Tuning a nanobody against a cellular retinoic acid binding protein

The target is a cellular retinoic acid binding protein from Hypocreales, possibly a single domain of it.

Target sequence: MQDVIVGKYRLSKTENFDAFLAEIGLGYIKRKLAQSTSPEITITRDGDRWTMVTSSALSTSEITFALGEDFPEDRQDGVSVTSNISADGNTTWTQTQKPGDGKDVTIVREFGERELRVTSTVGGVTANRVYERI

Starting nanobody: QVQLQESGGGLVQPGGSLRLSCIASGRTFSIVWMGWFRQVPGKERTFVSGIILVFDTTYYVNSVKGRFTISRDRAKNTVYLQMNSLKPEDTAVYYCAAIIRNLKHDYWGQGTQVTVSS

Here is the predicted structure of the unmutated complex.
Amino acid sequence: MQDVIVGKYRLSKTENFDAFLAEIGLGYIKRKLAQSTSPEITITRDGDRWTMVTSSALSTSEITFALGEDFPEDRQDGVSVTSNISADGNTTWTQTQKPGDGKDVTIVREFGERELRVTSTVGGVTANRVYERI
Amino acid sequence: QVQLQESGGGLVQPGGSLRLSCIASGRTFSIVWMGWFRQVPGKERTFVSGIILVFDTTYYVNSVKGRFTISRDRAKNTVYLQMNSLKPEDTAVYYCAAIIRNLKHDYWGQGTQVTVSS
């Protein structure tokens, strides 16, 4: 079977992201900045370790992890969190980000042949973003 | 570190003009946004105008659209706020602000007073 997770993805649709960022606690200017770019995601793997690089004109971040194992993550908004990414079936990842002092974030990634659907939730606020495979 | 220094404030009659300047120094290559906020005593700082430096995209609060213009001089690491048709309600302390890559830290100037009065 073809691996539908490894690849490169570019943001094509977004919904309710400003409200999500506000619920995280970003001020007006930072929300404008975050929404001014179209980030790209590159996912690679080496054995049981995954690397996800998210890049835009404003920032580049990289996480390396094994599924089901906690790892430290420096979020693009400058907050350090403890993250865990687990698989639910072959094509869905669920990530939790726990900042210790602040609200937990849940990120569900659904990988398809042509797109990656990302649902992010904090404090009852949900954003939906769709990336196209490139 | 980034340091910001404002200049150009002062006393002006209604209908007059002022140009504020903000010079950035230090690690300026990391700056992705610069802009202006203003504060009236007893109230929070409020957004006035900003520019995303990579794209030169400008933003304005509705009350200043058409009267204020933000611009930059890339060679001097300076942003300007040209304030025309000034009104008494524009009276405030104006602060320059900057945001660096990865959105981790905000930098502020010391502020410059603008007073619009007869």

The site spans a helix carrying target Y28, I29, K30 and L33, and a nearby loop and strand running from A57 to T60. Numbering is sequential along each chain and follows no antibody scheme. All structures and outcomes here come from computation rather than measurement. Each round edits the parent sequence, meaning the best binder so far.

Round 1. Binder Y59, in CDR2, has no steady contact with the target. Does Y59W enhance binding?

Prediction: Yes, it enhances modelled binding. W59 lies against target I29, K32 and L33, probably because its larger ring reaches further across the helix. The edit is kept.

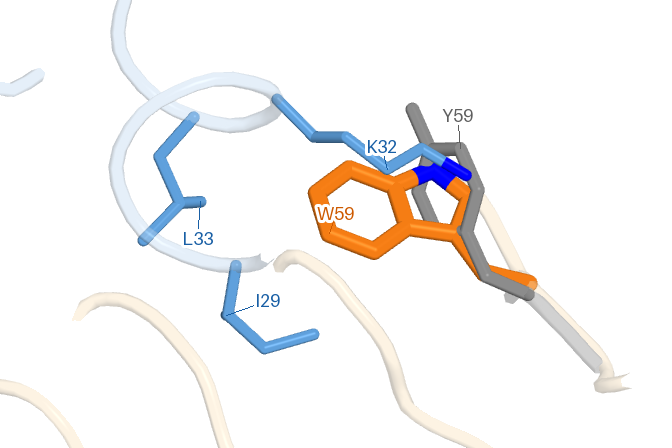
Y59W beside target I29, K32 and L33, with the old side chain gray, the new one orange and target residues blue. The close-ups each come from a single predicted structure, whose polar contacts are dashed; some don't hold up in repeat predictions, and the text doesn't count them.

Round 2. In CDR3, binder R101 touches target L58, and binder L103 touches target K30 and L33. What happens to binding in W59Y+R101F+L103H?

Prediction: It likely goes down. F101 reaches target L33, A34, S59 and Q76, but Y59 keeps only K32, and H103 only a backbone hydrogen bond to K30. Binder N102 also loses its hydrogen bonds. These losses may outweigh the new packing.

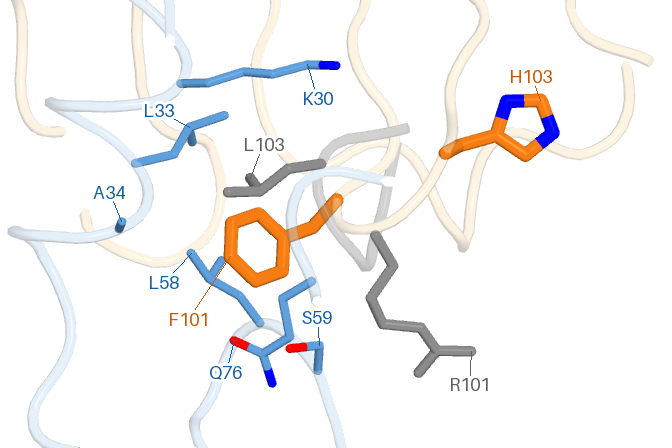
R101F+L103H near target K30, L33, L58 and Q76.

Round 3. Binder W59 covers the helix, while R101 meets target L58. Would you expect W59Y+R101Y to help engagement?

Prediction: No, it should hinder engagement severely. No reliable pose emerges, so the two effects cannot be separated.

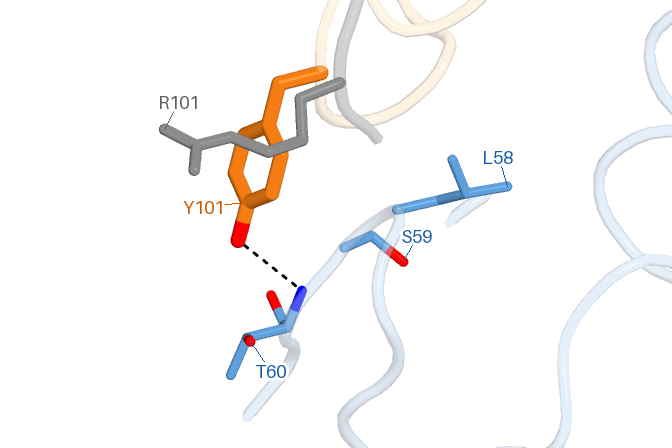
R101Y beside target L58, S59 and T60.

Round 4. Binder F55, in CDR2, rests on target T37. If we make F55S, do we lose affinity?

Prediction: Yes, predicted affinity falls. The pose is uncertain, but serine is plausibly too small to replace the ring against this loop.

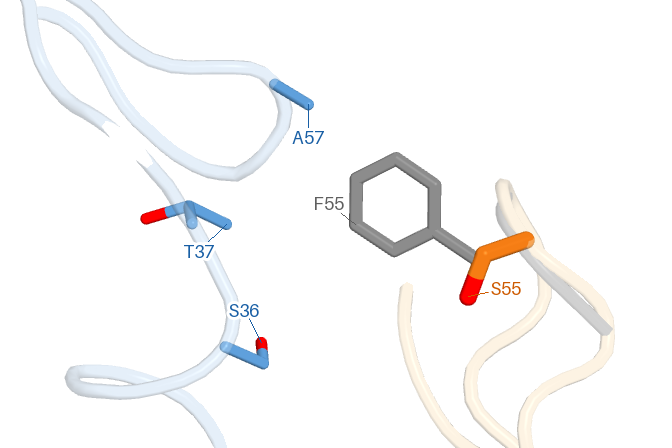
F55S overlaid on the parent's pose, near target S36, T37 and A57.

Round 5. Binder V32, in CDR1, touches target L58, and F55 touches target T37. What is the binding outcome of V32W+F55K?

Prediction: Impaired binding is expected. The binder shifts, with W32 meeting target L33 and K55 finding no steady partner. Binder F47 and I52 lose their helix contacts while others form. Added bulk at 32 or the missing ring at 55 could be responsible.

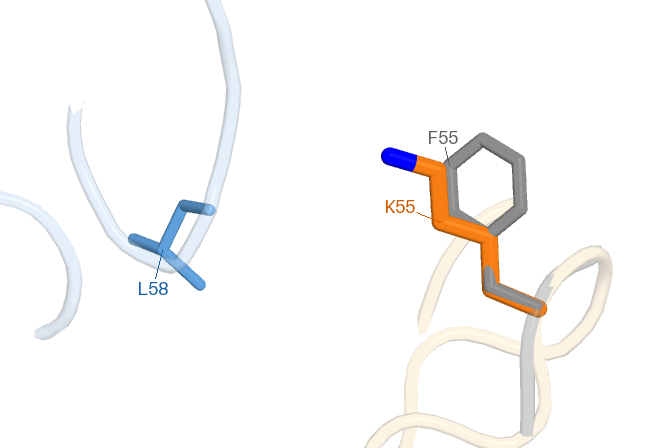
F55K near target L58, with the parent overlaid on the new pose.

Round 6. Binder F55 meets target T37, R101 meets target L58, and L103 meets target K30 and L33. Does F55Y+R101F+L103F enhance binding?

Prediction: Yes, it enhances computed binding. Y55 retains target T37, F101 lies along target L58, S59 and T60, and F103 adds target L58 to its helix contacts. The two CDR3 rings may fill the space between helix and loop, though no edit can be credited alone. All three enter the parent sequence.

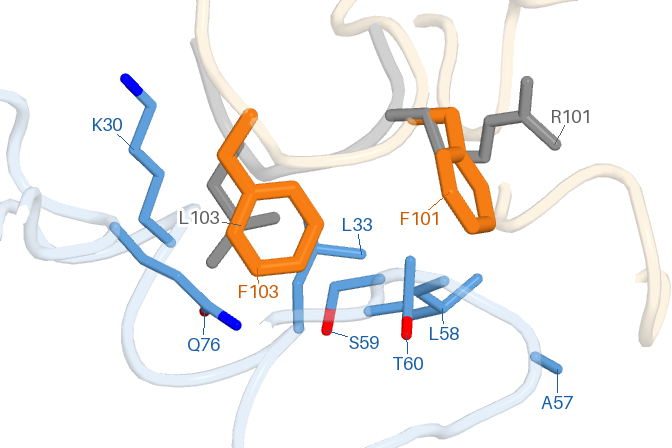
R101F+L103F among target K30, L33, L58, S59 and T60.

Round 7. Binder I52, in CDR2, touches target L33 and L58. F101 follows target L58 to T60, and N102 hydrogen-bonds to the backbone of that stretch. Would you expect I52N+F101Y+N102V to help engagement?

Prediction: No, it should hinder it greatly, and the binder cannot be placed reliably. Asparagine may suit the hydrophobic patch poorly, and a valine side chain cannot hydrogen-bond.

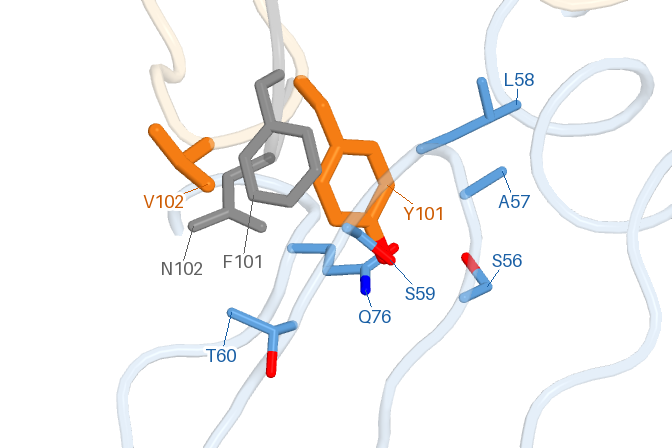
F101Y+N102V overlaid on the parent's pose, beside target L58, S59 and T60.

Round 8. Binder F29, in CDR1, has no steady target contact, whereas F103 touches target K30, L33 and L58. If we make F29D+F103H, do we lose affinity?

Prediction: Yes, predicted affinity falls sharply, with no dependable pose. Histidine may be too polar for this patch, or aspartate may unsettle CDR1.

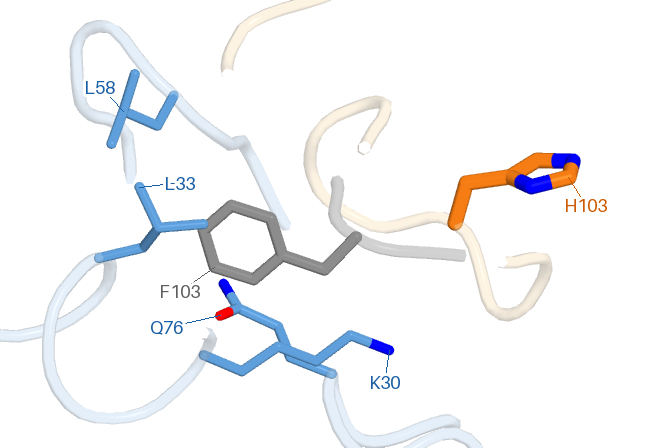
F103H overlaid on the parent's pose, near target K30, L33 and L58.

Round 9. Binder V32 touches target L58, W59 covers the helix, and F103 contacts both. How would you characterise the outcome of V32I+W59Y+F103H?

Prediction: Strongly impaired binding is expected. Without a trustworthy pose, reduced hydrophobic cover of the helix is only a possible explanation.

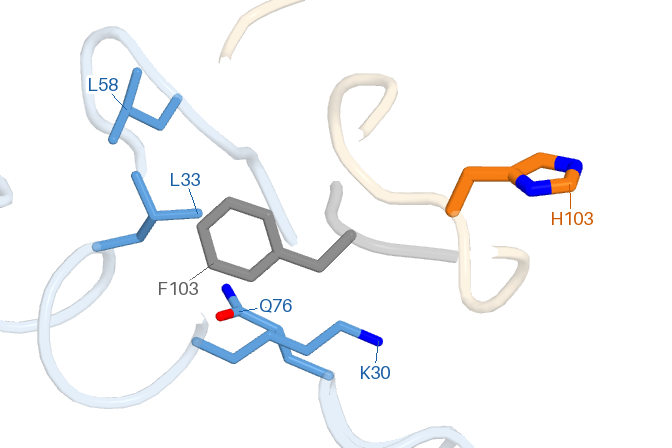
F103H superimposed on the parent's pose, with target K30, L33, L58 and Q76.

Round 10. Binder V32 rests on target L58, while I100, in CDR3, has no steady target contact. Does V32I+I100T enhance binding?

Prediction: Yes, it greatly enhances modelled binding. I32 still meets target L58, T100 has no steady partner, and binder I99 gains target K30. These contacts hardly explain so large a gain; snugger packing or a subtly reshaped CDR3 might. Both edits are carried forward.

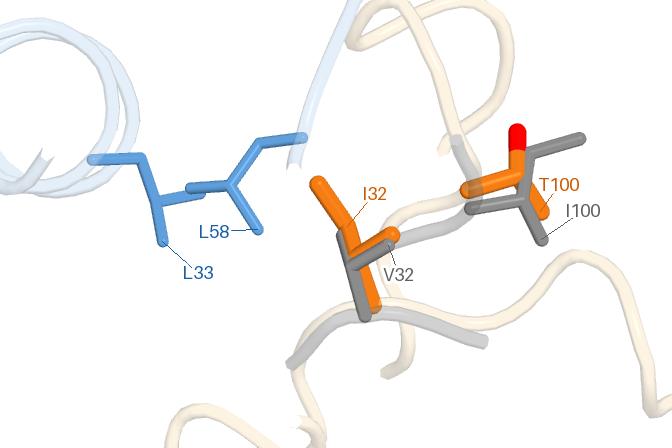
V32I+I100T with target L33 and L58.

Round 11. Binder F103 now lies against target K30, L33 and A34, with a backbone hydrogen bond to K30. What happens to binding in F103L?

Prediction: It likely goes down steeply. L103 keeps target K30 and touches D77, but loses L33 and A34. Leucine reaches L33 in earlier parents, so the ring's advantage may depend on its neighbours.

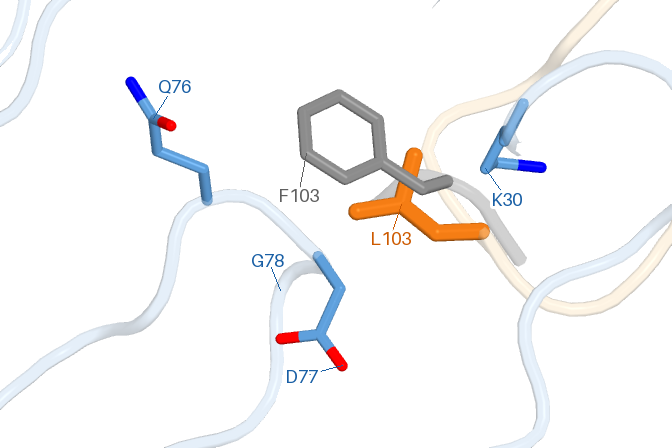
F103L near target K30, Q76 and D77, with the parent overlaid on the new pose.

Round 12. Binder W59 and F103 both press on the helix around target L33. Would you expect W59E+F103L to help engagement?

Prediction: No, it should hinder it severely, and no convincing pose forms. Glutamate seems a poor match for target I29 and L33, although F103L alone already carries a large predicted cost.

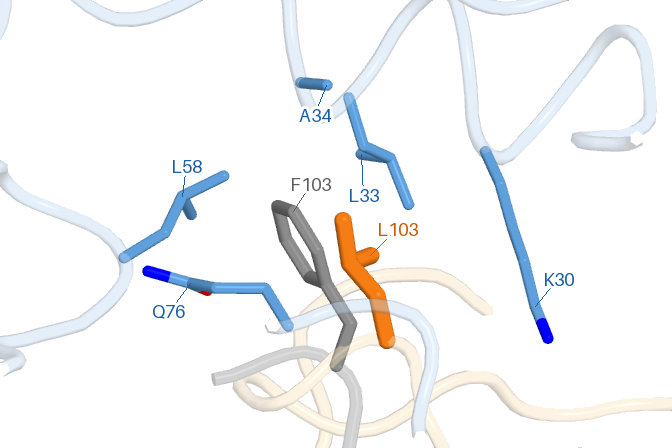
F103L beside target K30, L33 and A34.

Round 13. Binder W33, in CDR1, and W59 share target I29 and L33, while D106, in CDR3, forms a salt bridge with target K30. If we make W33E+W59M+D106W, do we lose affinity?

Prediction: Yes, computed affinity falls sharply. The pose is unresolved, but removing two large rings and a charge pair plausibly loosens the hold on the helix.

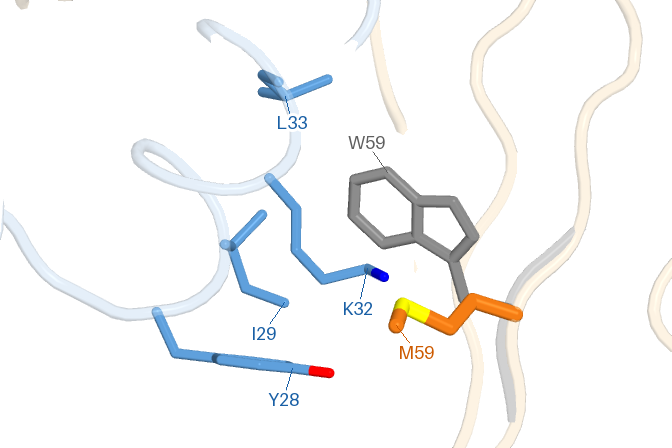
W59M overlaid on the parent's pose, near target I29, K32 and L33.

Round 14. Binder N102 touches target S59 and hydrogen-bonds to the backbone at L58 and T60. D106 pairs with target K30. What is the binding outcome of N102T+D106S?

Prediction: Greatly impaired binding is expected. T102 keeps the backbone pairing with target L58 but loses the bond to T60. S106 only grazes target K30, which binder I99 also leaves. Either lost polar interaction could matter.

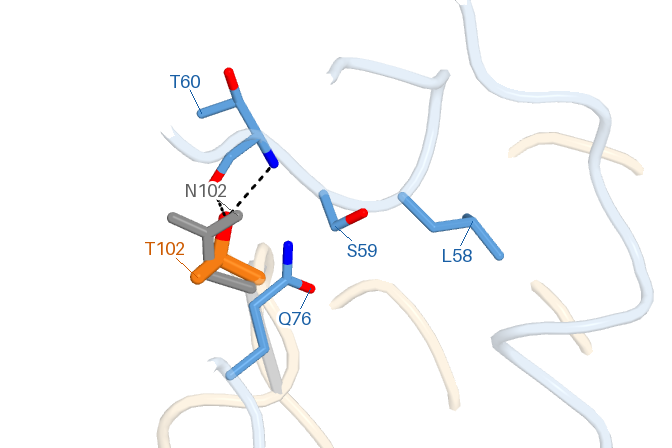
N102T beside target L58, S59 and T60.

Round 15. Binder W33 touches target I29 and L33, I52 touches target L33, and D106 pairs with target K30. Does W33Y+I52F+D106N enhance binding?

Prediction: No, it strongly reduces modelled binding. Y33 keeps both contacts and F52 adds target S36, T37 and L58, but neutral N106 loses the salt bridge. Binder W59 and I99 also give up some helix contacts. The wider footprint apparently fails to compensate.

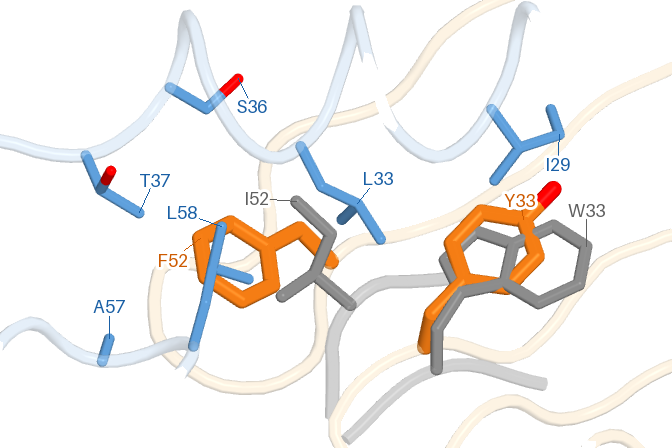
W33Y+I52F among target I29, L33, S36, T37 and L58.

Round 16. Binder I99, in CDR3, sits against target I29, K30 and L33. What happens to binding in I99P?

Prediction: It likely drops a long way, leaving no reliable pose. Proline may both remove packing and distort the CDR3 backbone.

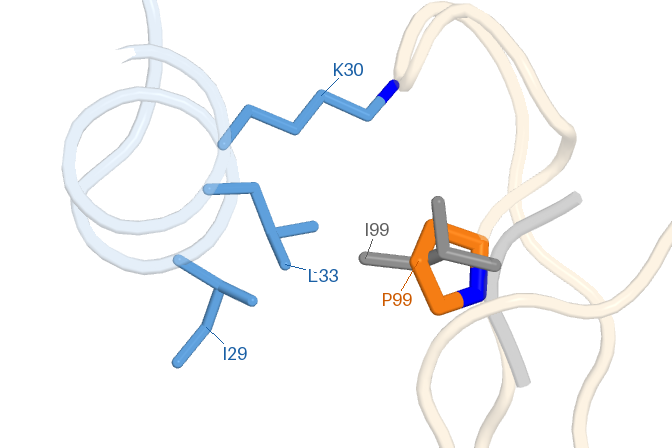
I99P overlaid on the parent's pose, near target I29, K30 and L33.

Round 17. Binder W33 meets the helix, Y55 meets target T37, and F101 follows target L58 to T60. Would you expect W33Y+Y55N+F101G to help engagement?

Prediction: No, it should hinder it greatly. The placement is uncertain, but shrinking an aromatic side chain in every CDR probably removes too much contact surface.

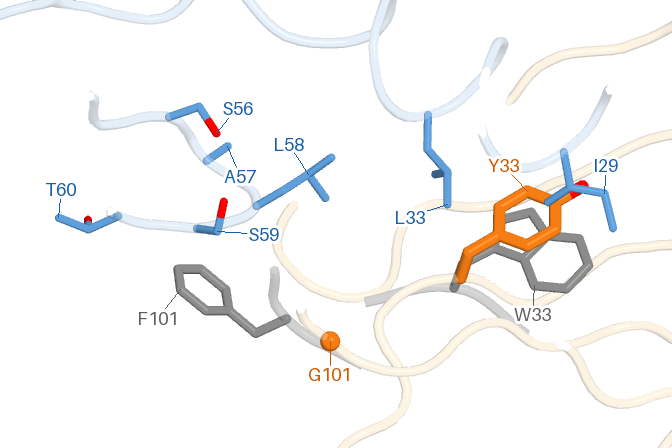
W33Y+F101G with target I29, L33, L58, S59 and T60.

Round 18. Binder W59 spans target I29, K32 and L33. If we make W59Y, do we lose affinity?

Prediction: Yes, predicted affinity falls sharply. Y59 retains only target K32. Binder I99 loses target K30, and F103 loses its hydrogen bond and target A34, suggesting that tryptophan also helps keep CDR3 seated.

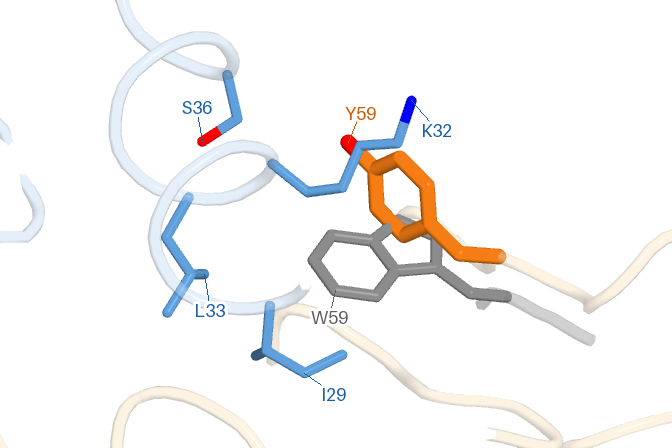
W59Y beside target I29, K32, L33 and S36.

The best design is the parent sequence from round 10, carrying V32I+F55Y+Y59W+I100T+R101F+L103F. It is predicted to bind far better than the starting nanobody, with a confidently modelled interface.

Final sequence: QVQLQESGGGLVQPGGSLRLSCIASGRTFSIIWMGWFRQVPGKERTFVSGIILVYDTTWYVNSVKGRFTISRDRAKNTVYLQMNSLKPEDTAVYYCAAITFNFKHDYWGQGTQVTVSS

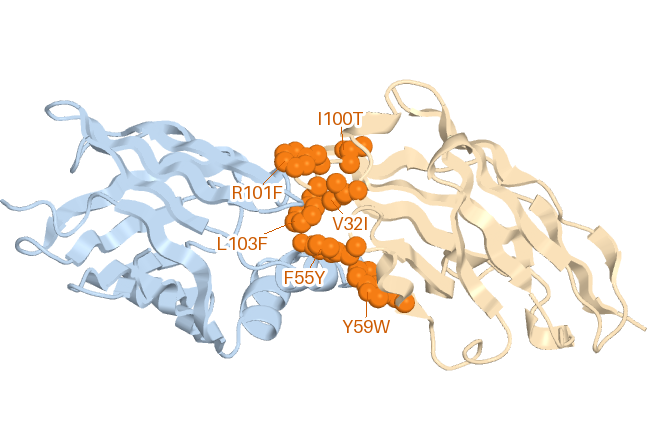
The final complex, with the target pale blue, the binder pale orange and side chains that differ from the start as orange spheres.

The predictions favor broad hydrophobic cover of the target helix around I29 and L33, supplied by binder W33, F47, I52, W59, I99 and F103. Single edits support tryptophan over tyrosine at 59, phenylalanine over leucine at 103, and isoleucine over proline at 99. Beside target T37, they favor a ring over serine at binder position 55.

Evidence elsewhere comes from combined edits and is less certain. It favors binder I32 against target L58, together with binder T100, and F101 along target L58 to T60. It also favors keeping two polar anchors: binder N102 on the target backbone and D106 opposite target K30. The changes to avoid are smaller or more polar side chains on the hydrophobic patch, proline at 99, and trading these anchors for extra contacts at the rim.